A minibinder against the flagellar secretion chaperone FliS

The site on FliS from Desulfitibacter mixes aliphatic and aromatic side chains with charged groups, amides and stretches of loop. A binder has to cover the nonpolar surface while compensating any polar group it takes out of water. Here the starting point is a helical minibinder of 76 residues.

Target sequence: MNAKLNAYKKNQVNTVSKEKLVLMLYDGAIKYLNKSLEVIDNNNPSEAHNHLISSQDIIIGLMSGINFEVGKLGEDLFNLYEYMHHRLVEANTTKDKDIVEEVLNMVKELREAWVQIIGTQKLQPKPYQDREAPATVAINQ

Starting binder sequence: MSLKDEIKAVAVAIYNAIKSGDEEDLGNDPEELREFLRRYGADDYEEFDDEDIEEAKAEAILMLAMYKSFIPGEED

Predicted structure:
Amino acid sequence: MNAKLNAYKKNQVNTVSKEKLVLMLYDGAIKYLNKSLEVIDNNNPSEAHNHLISSQDIIIGLMSGINFEVGKLGEDLFNLYEYMHHRLVEANTTKDKDIVEEVLNMVKELREAWVQIIGTQKLQPKPYQDREAPATVAINQ
Amino acid sequence: MSLKDEIKAVAVAIYNAIKSGDEEDLGNDPEELREFLRRYGADDYEEFDDEDIEEAKAEAILMLAMYKSFIPGEED
Repeated sequence: MNAKLNAYKKNQVNTVSKEKLVLMLYDGAIKYLNKSLEVIDNNNPSEAHNHLISSQDIIIGLMSGINFEVGKLGEDLFNLYEYMHHRLVEANTTKDKDIVEEVLNMVKELREAWVQIIGTQKLQPKPYQDREAPATVAINQ
Repeated sequence: MSLKDEIKAVAVAIYNAIKSGDEEDLGNDPEELREFLRRYGADDYEEFDDEDIEEAKAEAILMLAMYKSFIPGEED
């Protein structure tokens, strides 16, 4: 079979680690929640609905990855995400910005915790290019 | 370093101490957690009140739950 095709498929898997995928899910949820906040103010409930649904779908994806074999830890994490999902459903029903902001803050806290987790897994921060934040000394050790 | 940053640093230390074991080793109240931290040499919490200790514990348990759910091969 074609060795280049097999190498391409293997490289695709190696490009997106599980650690990075979870981080991307949190970043996606934050993006959609911020977008929903912008358009609720502009009286566009259909667009707010779409962004809130996208955020809910991300939360459901995270819930599907929970390991219930670890017992109460898994149950507690599931309950946290289930609360967030329930709050987003209510926010979408009522177009209540305060509820959206509550869940946004929770997602930001989870993202910060996840960054700490992957940092302690001996993952090297990617070398930054010369374009963005100066991370030479301030990167998490 | 702010108190919030110190609480997070202690939470990371607790998480690293327990990620190979069970969270039950932490105890059920602040003094049991302080005893746990003494046994494992994580000692940078001397100025924490009980609420700070509970916050560090809650954060560490959250980190452990996330680790065990999303990095199952790394648990070993």

The structures and binding effects described here are plausible, but all are computed and none is measured. Each design makes one or more swaps in the incumbent, the best binder so far, and swapped positions always belong to the binder.

When phenylalanine in place of Glu59, leucine in place of Met66 and tyrosine in place of Phe70 are introduced into the starting binder, predicted binding improves. All three lie on the third helix. Phe59 rests on the target's Ala113, which glutamate only grazed. Leu66 keeps the target's Leu77, Leu110 and Trp114, trading Tyr26 and Ile117 for Ala113. Tyr70 stays against the target's Val22 and Trp114 and adds hydrogen bonds to its Tyr81 and Leu62 backbone, suggesting a pocket suited to a ring with a polar tip. The pose shifts, and the swaps are carried forward with shared credit.

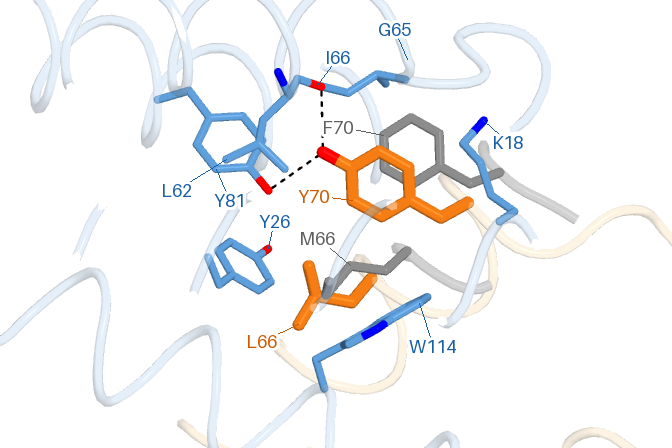
Tyrosine in place of Phe70 and leucine in place of Met66, with old side chains gray, new ones orange, and target residues including Leu62, Tyr81 and Trp114 blue. The close-ups each come from a single predicted structure, whose polar contacts are dashed; the text follows the consensus of the predictions, so the two can differ.

As a variant of the incumbent, the design with threonine in place of Ile14, glutamate in place of Leu66 and aspartate in place of Lys68 is predicted to be a far weaker binder. It has no reliable docked arrangement. Ile14 had touched the target's Ile117, Lys68 its Val70, and Leu66 its nonpolar patch around Trp114. Burying a carboxylate in that patch is a likely cost, though it is not tested alone.

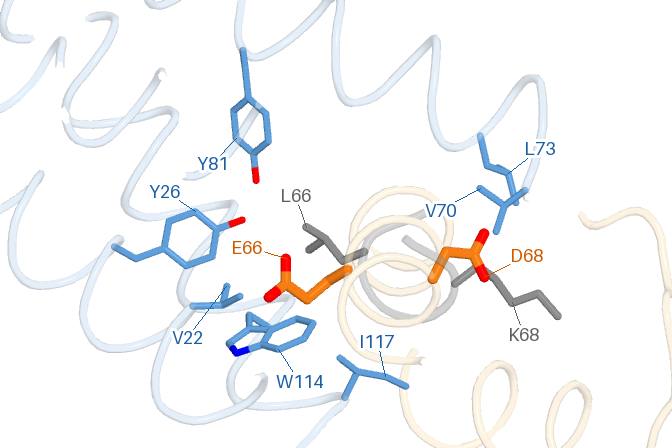
Glutamate in place of Leu66 and aspartate in place of Lys68, with the target's Val70, Trp114 and Ile117.

If tyrosine in place of Lys4, glutamate in place of Arg39 and methionine in place of Tyr70 are tested together, they should come out far behind the incumbent. The binder's placement becomes uncertain. Lys4 only brushed the target's Glu112 and Arg39 had no lasting partner, so suspicion falls on Met70, which lacks tyrosine's ring and hydroxyl.

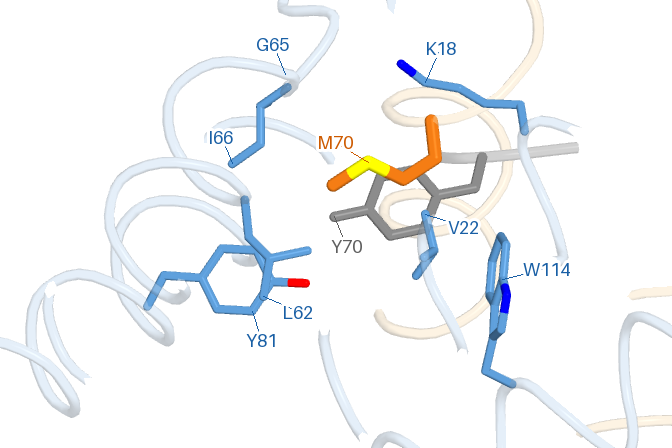
Methionine in place of Tyr70, with the target's Leu62, Tyr81 and Trp114.

With leucine in place of Ala11, glutamate in place of Arg39 and tyrosine in place of Lys68, predicted binding declines sharply. Ala11 had sat against the target's Gln116 and Lys68 against its Val70. Bulkier side chains may crowd those spots, but no dependable model of the complex emerges to confirm it.

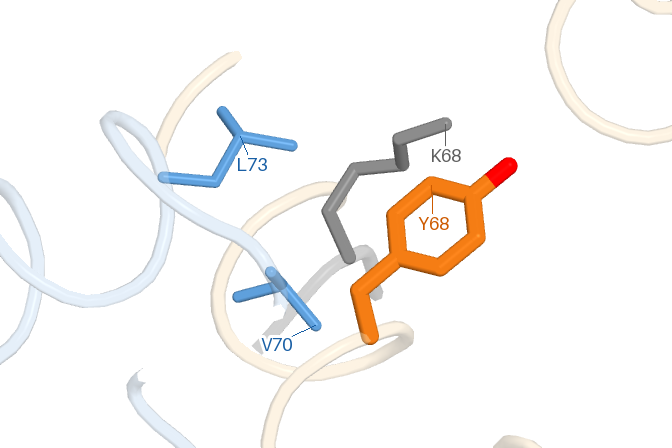
Tyrosine in place of Lys68, with the target's Val70 and Leu73.

The design with serine in place of Val12, arginine in place of Lys19 and alanine in place of Ser69 is predicted to be a stronger binder. On the first helix, Val12 and Lys19 had made little or no contact, whereas Ser12 and Arg19 hydrogen bond to the target's Gln116 and Gln124, respectively. Ala69 keeps the backbone hydrogen bond to the target's Asn67 and adds contact with its Ile66, a natural neighbor for a methyl group. The binder shifts, and all three swaps enter the incumbent.

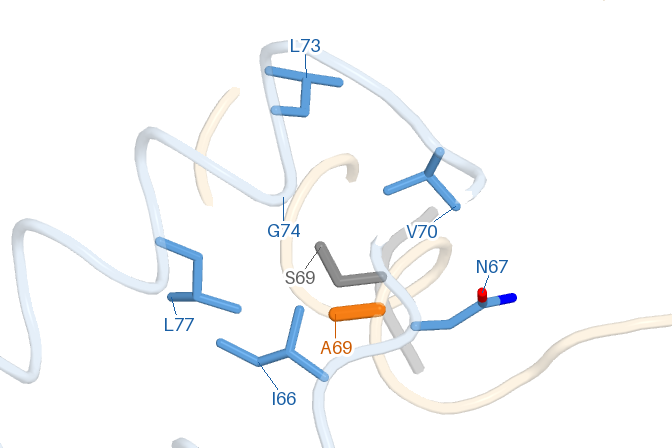
Alanine in place of Ser69, with the target's Ile66 and Asn67.

If threonine in place of Tyr15, isoleucine in place of Leu64 and methionine in place of Ile71 are tested, the design should fall far behind the incumbent. The old residues met the target's Thr120, Leu73 and Trp114, respectively, and the variant cannot be placed reliably. Branching near the backbone may make Thr15 and Ile64 poorer helix residents, but the cause is unresolved.

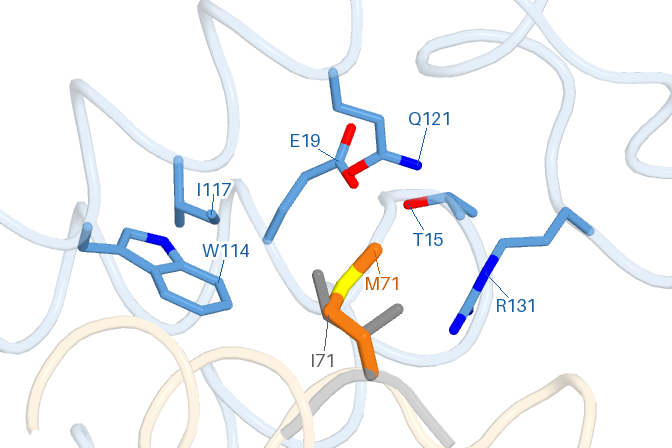
Methionine in place of Ile71, with the target's Glu19 and Trp114.

When the incumbent takes phenylalanine in place of Leu66, leucine in place of Tyr70 and leucine in place of Glu74, computed binding drops steeply. No convincing complex forms. Glu74 had no regular partner, so the likelier causes are the loss of Tyr70's hydrogen bonds and a rigid ring crowding the space beside the target's Leu77, Leu110 and Trp114.

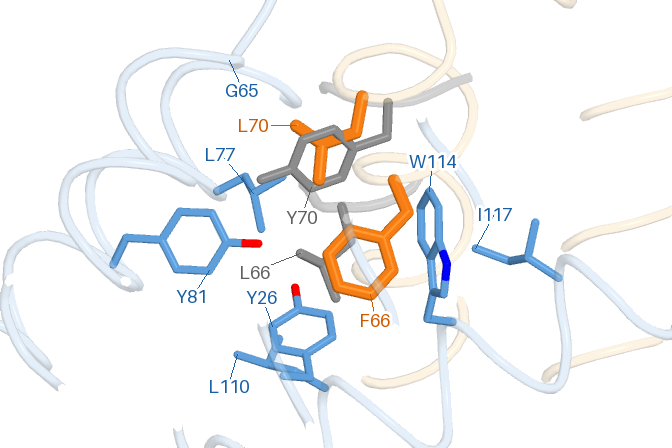
Leucine in place of Tyr70 and phenylalanine in place of Leu66, with the target's Tyr81, Leu110 and Trp114.

A variant carrying leucine in place of Asn16, proline in place of Gly73 and aspartate in place of Glu74 is expected to bind more strongly. Leu16 lies against the target's Thr120, which asparagine only skimmed, while loop positions 73 and 74 still have no stable contact. The pose adjusts, and the binder's Tyr40 now meets the target's Lys126 and hydrogen bonds to its backbone. The added burial may explain the gain, and all three swaps are kept.

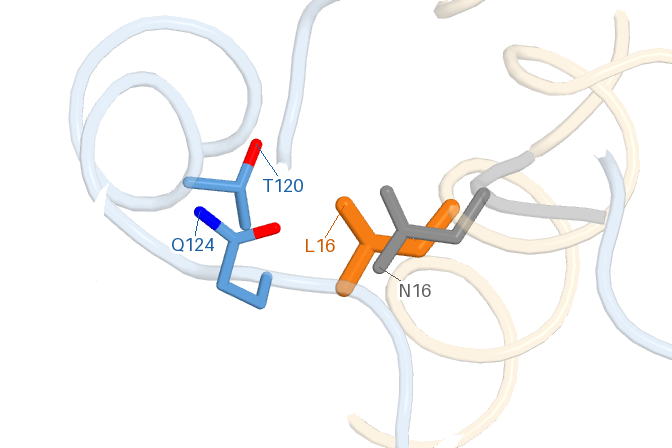
Leucine in place of Asn16, with the target's Thr120 and Gln124.

Tested together, isoleucine in place of Leu16, leucine in place of Ile61 and glutamate in place of Met63 should finish far behind the incumbent. Ile16 keeps the target's Thr120 and adds its Pro125, and position 61 remains marginal. Glu63 loses the target's Gln116 and holds a charge against its nonpolar Ala113 and Ile117, which seems the most likely penalty.

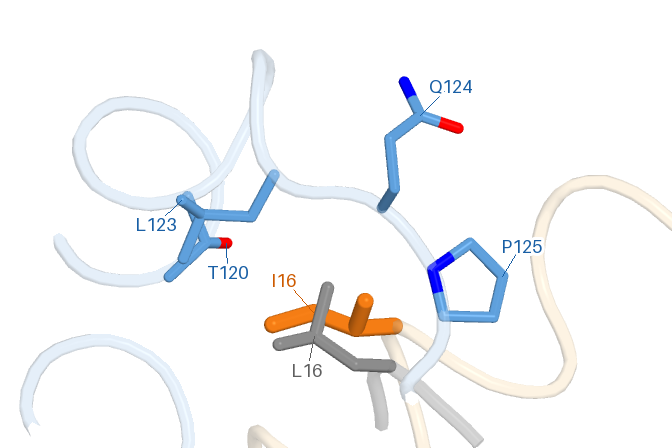
Isoleucine in place of Leu16, with the target's Thr120 and Pro125.

When glutamine in place of Tyr15, lysine in place of Arg39 and histidine in place of Tyr67 are introduced, predicted binding declines greatly. Both tyrosines had covered the target's Ile117. His67 still touches it, but Gln15 instead bonds to the target's Gln116 backbone, and Lys39 gives up only glancing contacts. The binder moves, breaking the salt bridge from its Lys8 to the target's Glu112 and the hydrogen bond from its Ser12. Thinner cover over Ile117 may underlie the move.

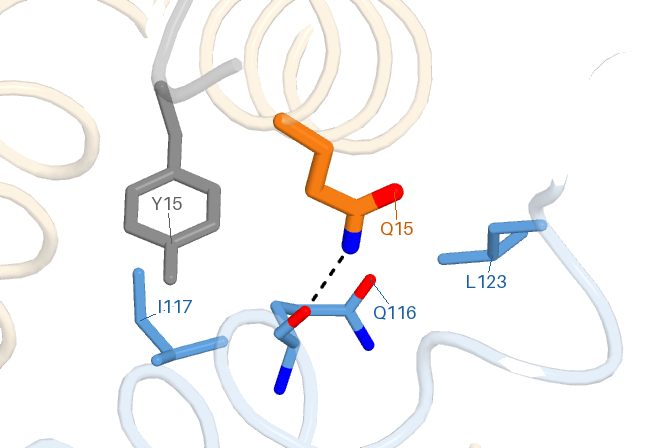
Glutamine in place of Tyr15, with the target's Gln116, Ile117 and Leu123.

The design with methionine in place of Leu16, leucine in place of Phe59 and phenylalanine in place of Leu62 is a much weaker binder by prediction. Met16 gains the target's Leu123, but Phe62 loses its Glu109. Phe59 had spread across the target's Glu109, Glu112, Ala113 and Gln116, whereas Leu59 scarcely reaches Gln116. A broad ring appears to cover this helical face better.

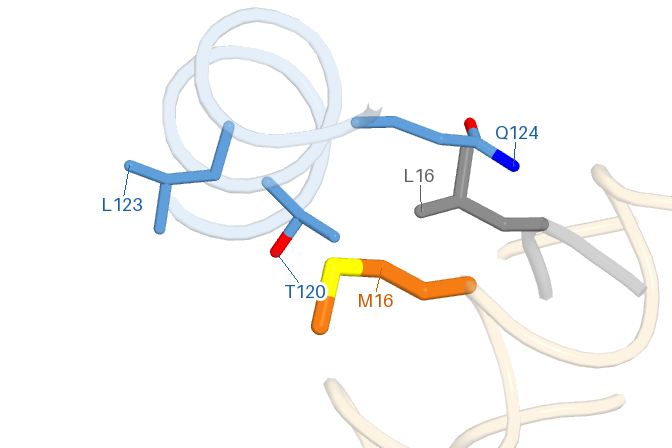
Methionine in place of Leu16, with the target's Thr120 and Leu123.

If lysine in place of Ile61 is tested alone, it should come out behind the incumbent. Ile61 only grazes the target's Leu73, and lysine finds no partner. Elsewhere, the binder's Tyr40 and Leu62 let go of the target's Lys126 and Glu109, respectively. The local contacts do not explain the result, so the effect may be indirect.

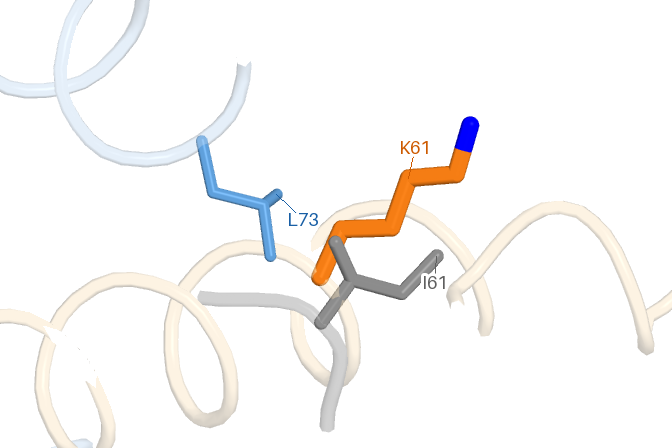
Lysine in place of Ile61, with the target's Leu73.

With proline in place of Lys8, leucine in place of Met63 and phenylalanine in place of Tyr70, modelled binding falls sharply. No trustworthy pose remains. Proline cannot form the salt bridge to the target's Glu112 and may distort the first helix, Leu63 reshapes a side chain that lay on the target's Ala113 and Ile117, and Phe70 lacks the bonding hydroxyl. The starting binder docks with Phe70, so the missing hydroxyl is probably not the whole explanation.

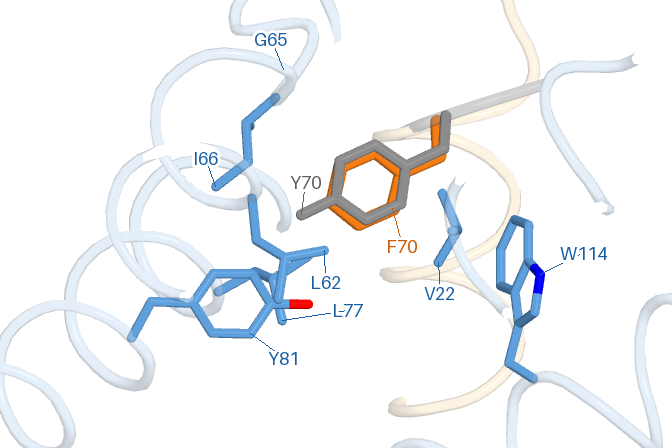
Phenylalanine in place of Tyr70, with the target's Leu62, Tyr81 and Trp114.

As a variant of the incumbent, the design with threonine in place of Ser20, threonine in place of Ala69 and arginine in place of Ile71 is predicted to be weaker. Position 20 stays out of contact. Thr69 touches the target's Ile66 and Leu77 but forfeits the backbone bond to its Asn67, and Arg71 leaves the target's Trp114. Either loss could account for the decline.

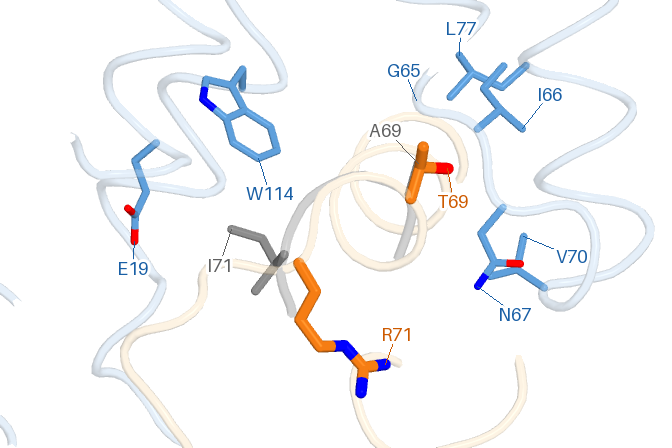
Threonine in place of Ala69 and arginine in place of Ile71, with the target's Ile66, Asn67 and Trp114.

If methionine in place of Arg19, leucine in place of Ile61 and histidine in place of Ala69 are tested, they should trail the incumbent by a wide margin. The docking becomes doubtful. Arg19 and Ile61 make only light contacts in the incumbent, but Ala69 sits against the target's Ile66 and Asn67, where an imidazole ring may not fit.

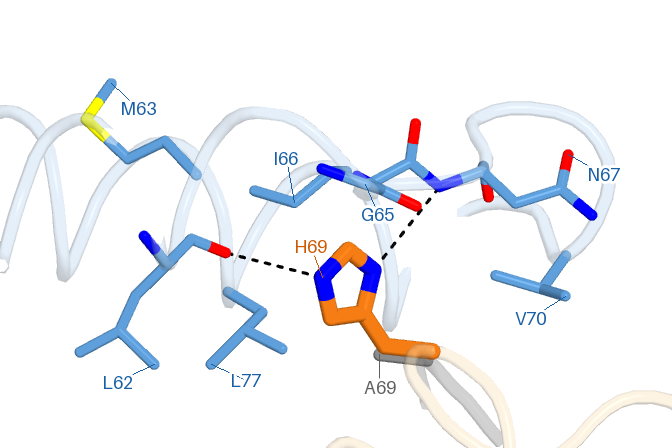
Histidine in place of Ala69, with the target's Ile66, Asn67 and Leu77.

When proline in place of Ile71, arginine in place of Pro72 and asparagine in place of Asp74 enter the binder's tail, predicted binding declines steeply. None of the new residues holds on to the target, so Ile71's contact with the target's Trp114 disappears, as does Pro72's faint touch on its Thr15. The pose shifts and the binder's Tyr70 no longer rests on the target's Tyr81, suggesting that the tail helps seat that ring.

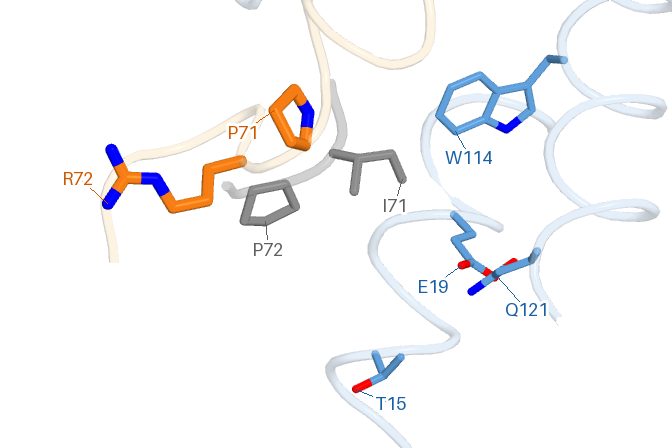
Proline in place of Ile71 and arginine in place of Pro72, with the target's Thr15 and Trp114.

A variant with leucine in place of Ser20, tryptophan in place of Gly41 and tyrosine in place of Leu62 is expected to be a far weaker binder. It yields no credible binding geometry. Ser20 had no firm contact, Gly41 made a backbone hydrogen bond to the target's Lys126, and the binder's Leu62 fitted against the target's Glu109, Leu110 and Ala113. Tyrosine may be too large there, as phenylalanine may have been, but neither is tested alone.

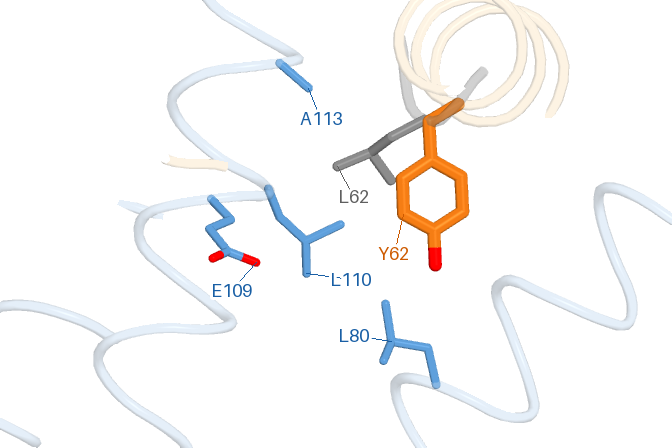
Tyrosine in place of the binder's Leu62, with the target's Glu109, Leu110 and Ala113.

If tyrosine in place of Gly41 is tested alone, it should come out ahead of the incumbent. Where glycine offered only a backbone hydrogen bond from the second helix, the ring lies on the target's Pro125 and Lys126. The binder's Tyr40 moves from the target's Lys126 to its Pro127 and pairs backbones with its Tyr128. The binder's Ser20 also reaches Pro125, although its Leu16 leaves the target's Thr120. The gain belongs to this swap, probably through a broader hold on the target's loop, and it is kept.

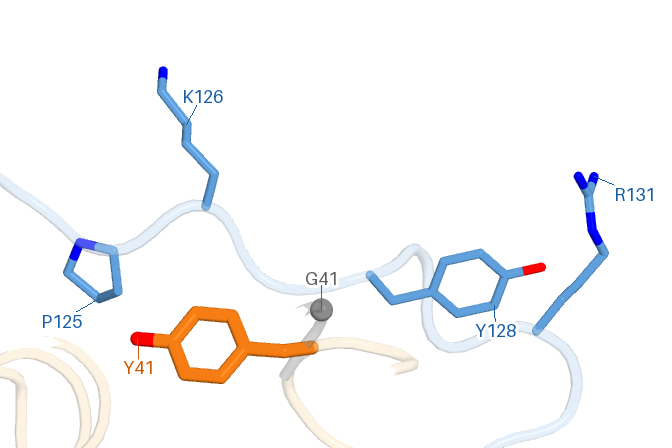
Tyrosine in place of Gly41, with the target's Pro125, Lys126 and Tyr128.

That design is the best overall and is predicted to bind far better than the start. It carries Ser12, Leu16, Arg19, Tyr41, Phe59, Leu66, Ala69, Tyr70, Pro73 and Asp74.

Final binder sequence: MSLKDEIKAVASAIYLAIRSGDEEDLGNDPEELREFLRRYYADDYEEFDDEDIEEAKAFAILMLALYKAYIPPDED

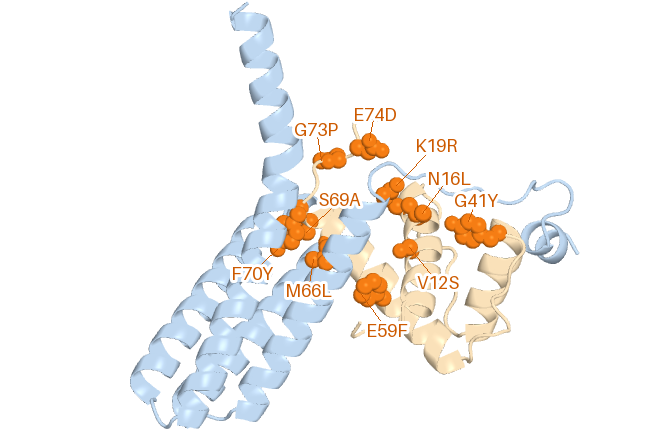
The whole final complex, with the target pale blue, the binder pale orange and side chains that differ from the start as orange spheres.

The predictions favor a binder whose third helix presents a largely nonpolar face: a broad ring at 59, leucines at 62 and 66, methionine at 63 and tyrosine at 67, covering the target helix from Glu109 to Ile117. They favor a small residue at 69, allowing backbone pairing with the target's Asn67, tyrosine at 70 to bond with the target's Tyr81 and Leu62 backbone, and isoleucine at 71 against its Trp114. Around this core, they favor hydrogen bonding side chains at binder positions 12 and 19, with Leu16, Tyr40 and Tyr41 along the target's loop from Leu123 to Tyr128.

They disfavor designs with acidic residues at binder positions 63 or 66, lysine at 61, aromatic rings at 62 or 66, extra bulk at 69, proline at 8, or replacements for Tyr15, Tyr70 or Ile71. Only Tyr41 and Lys61 are tested singly, so the other preferences are inferences from swaps made in groups.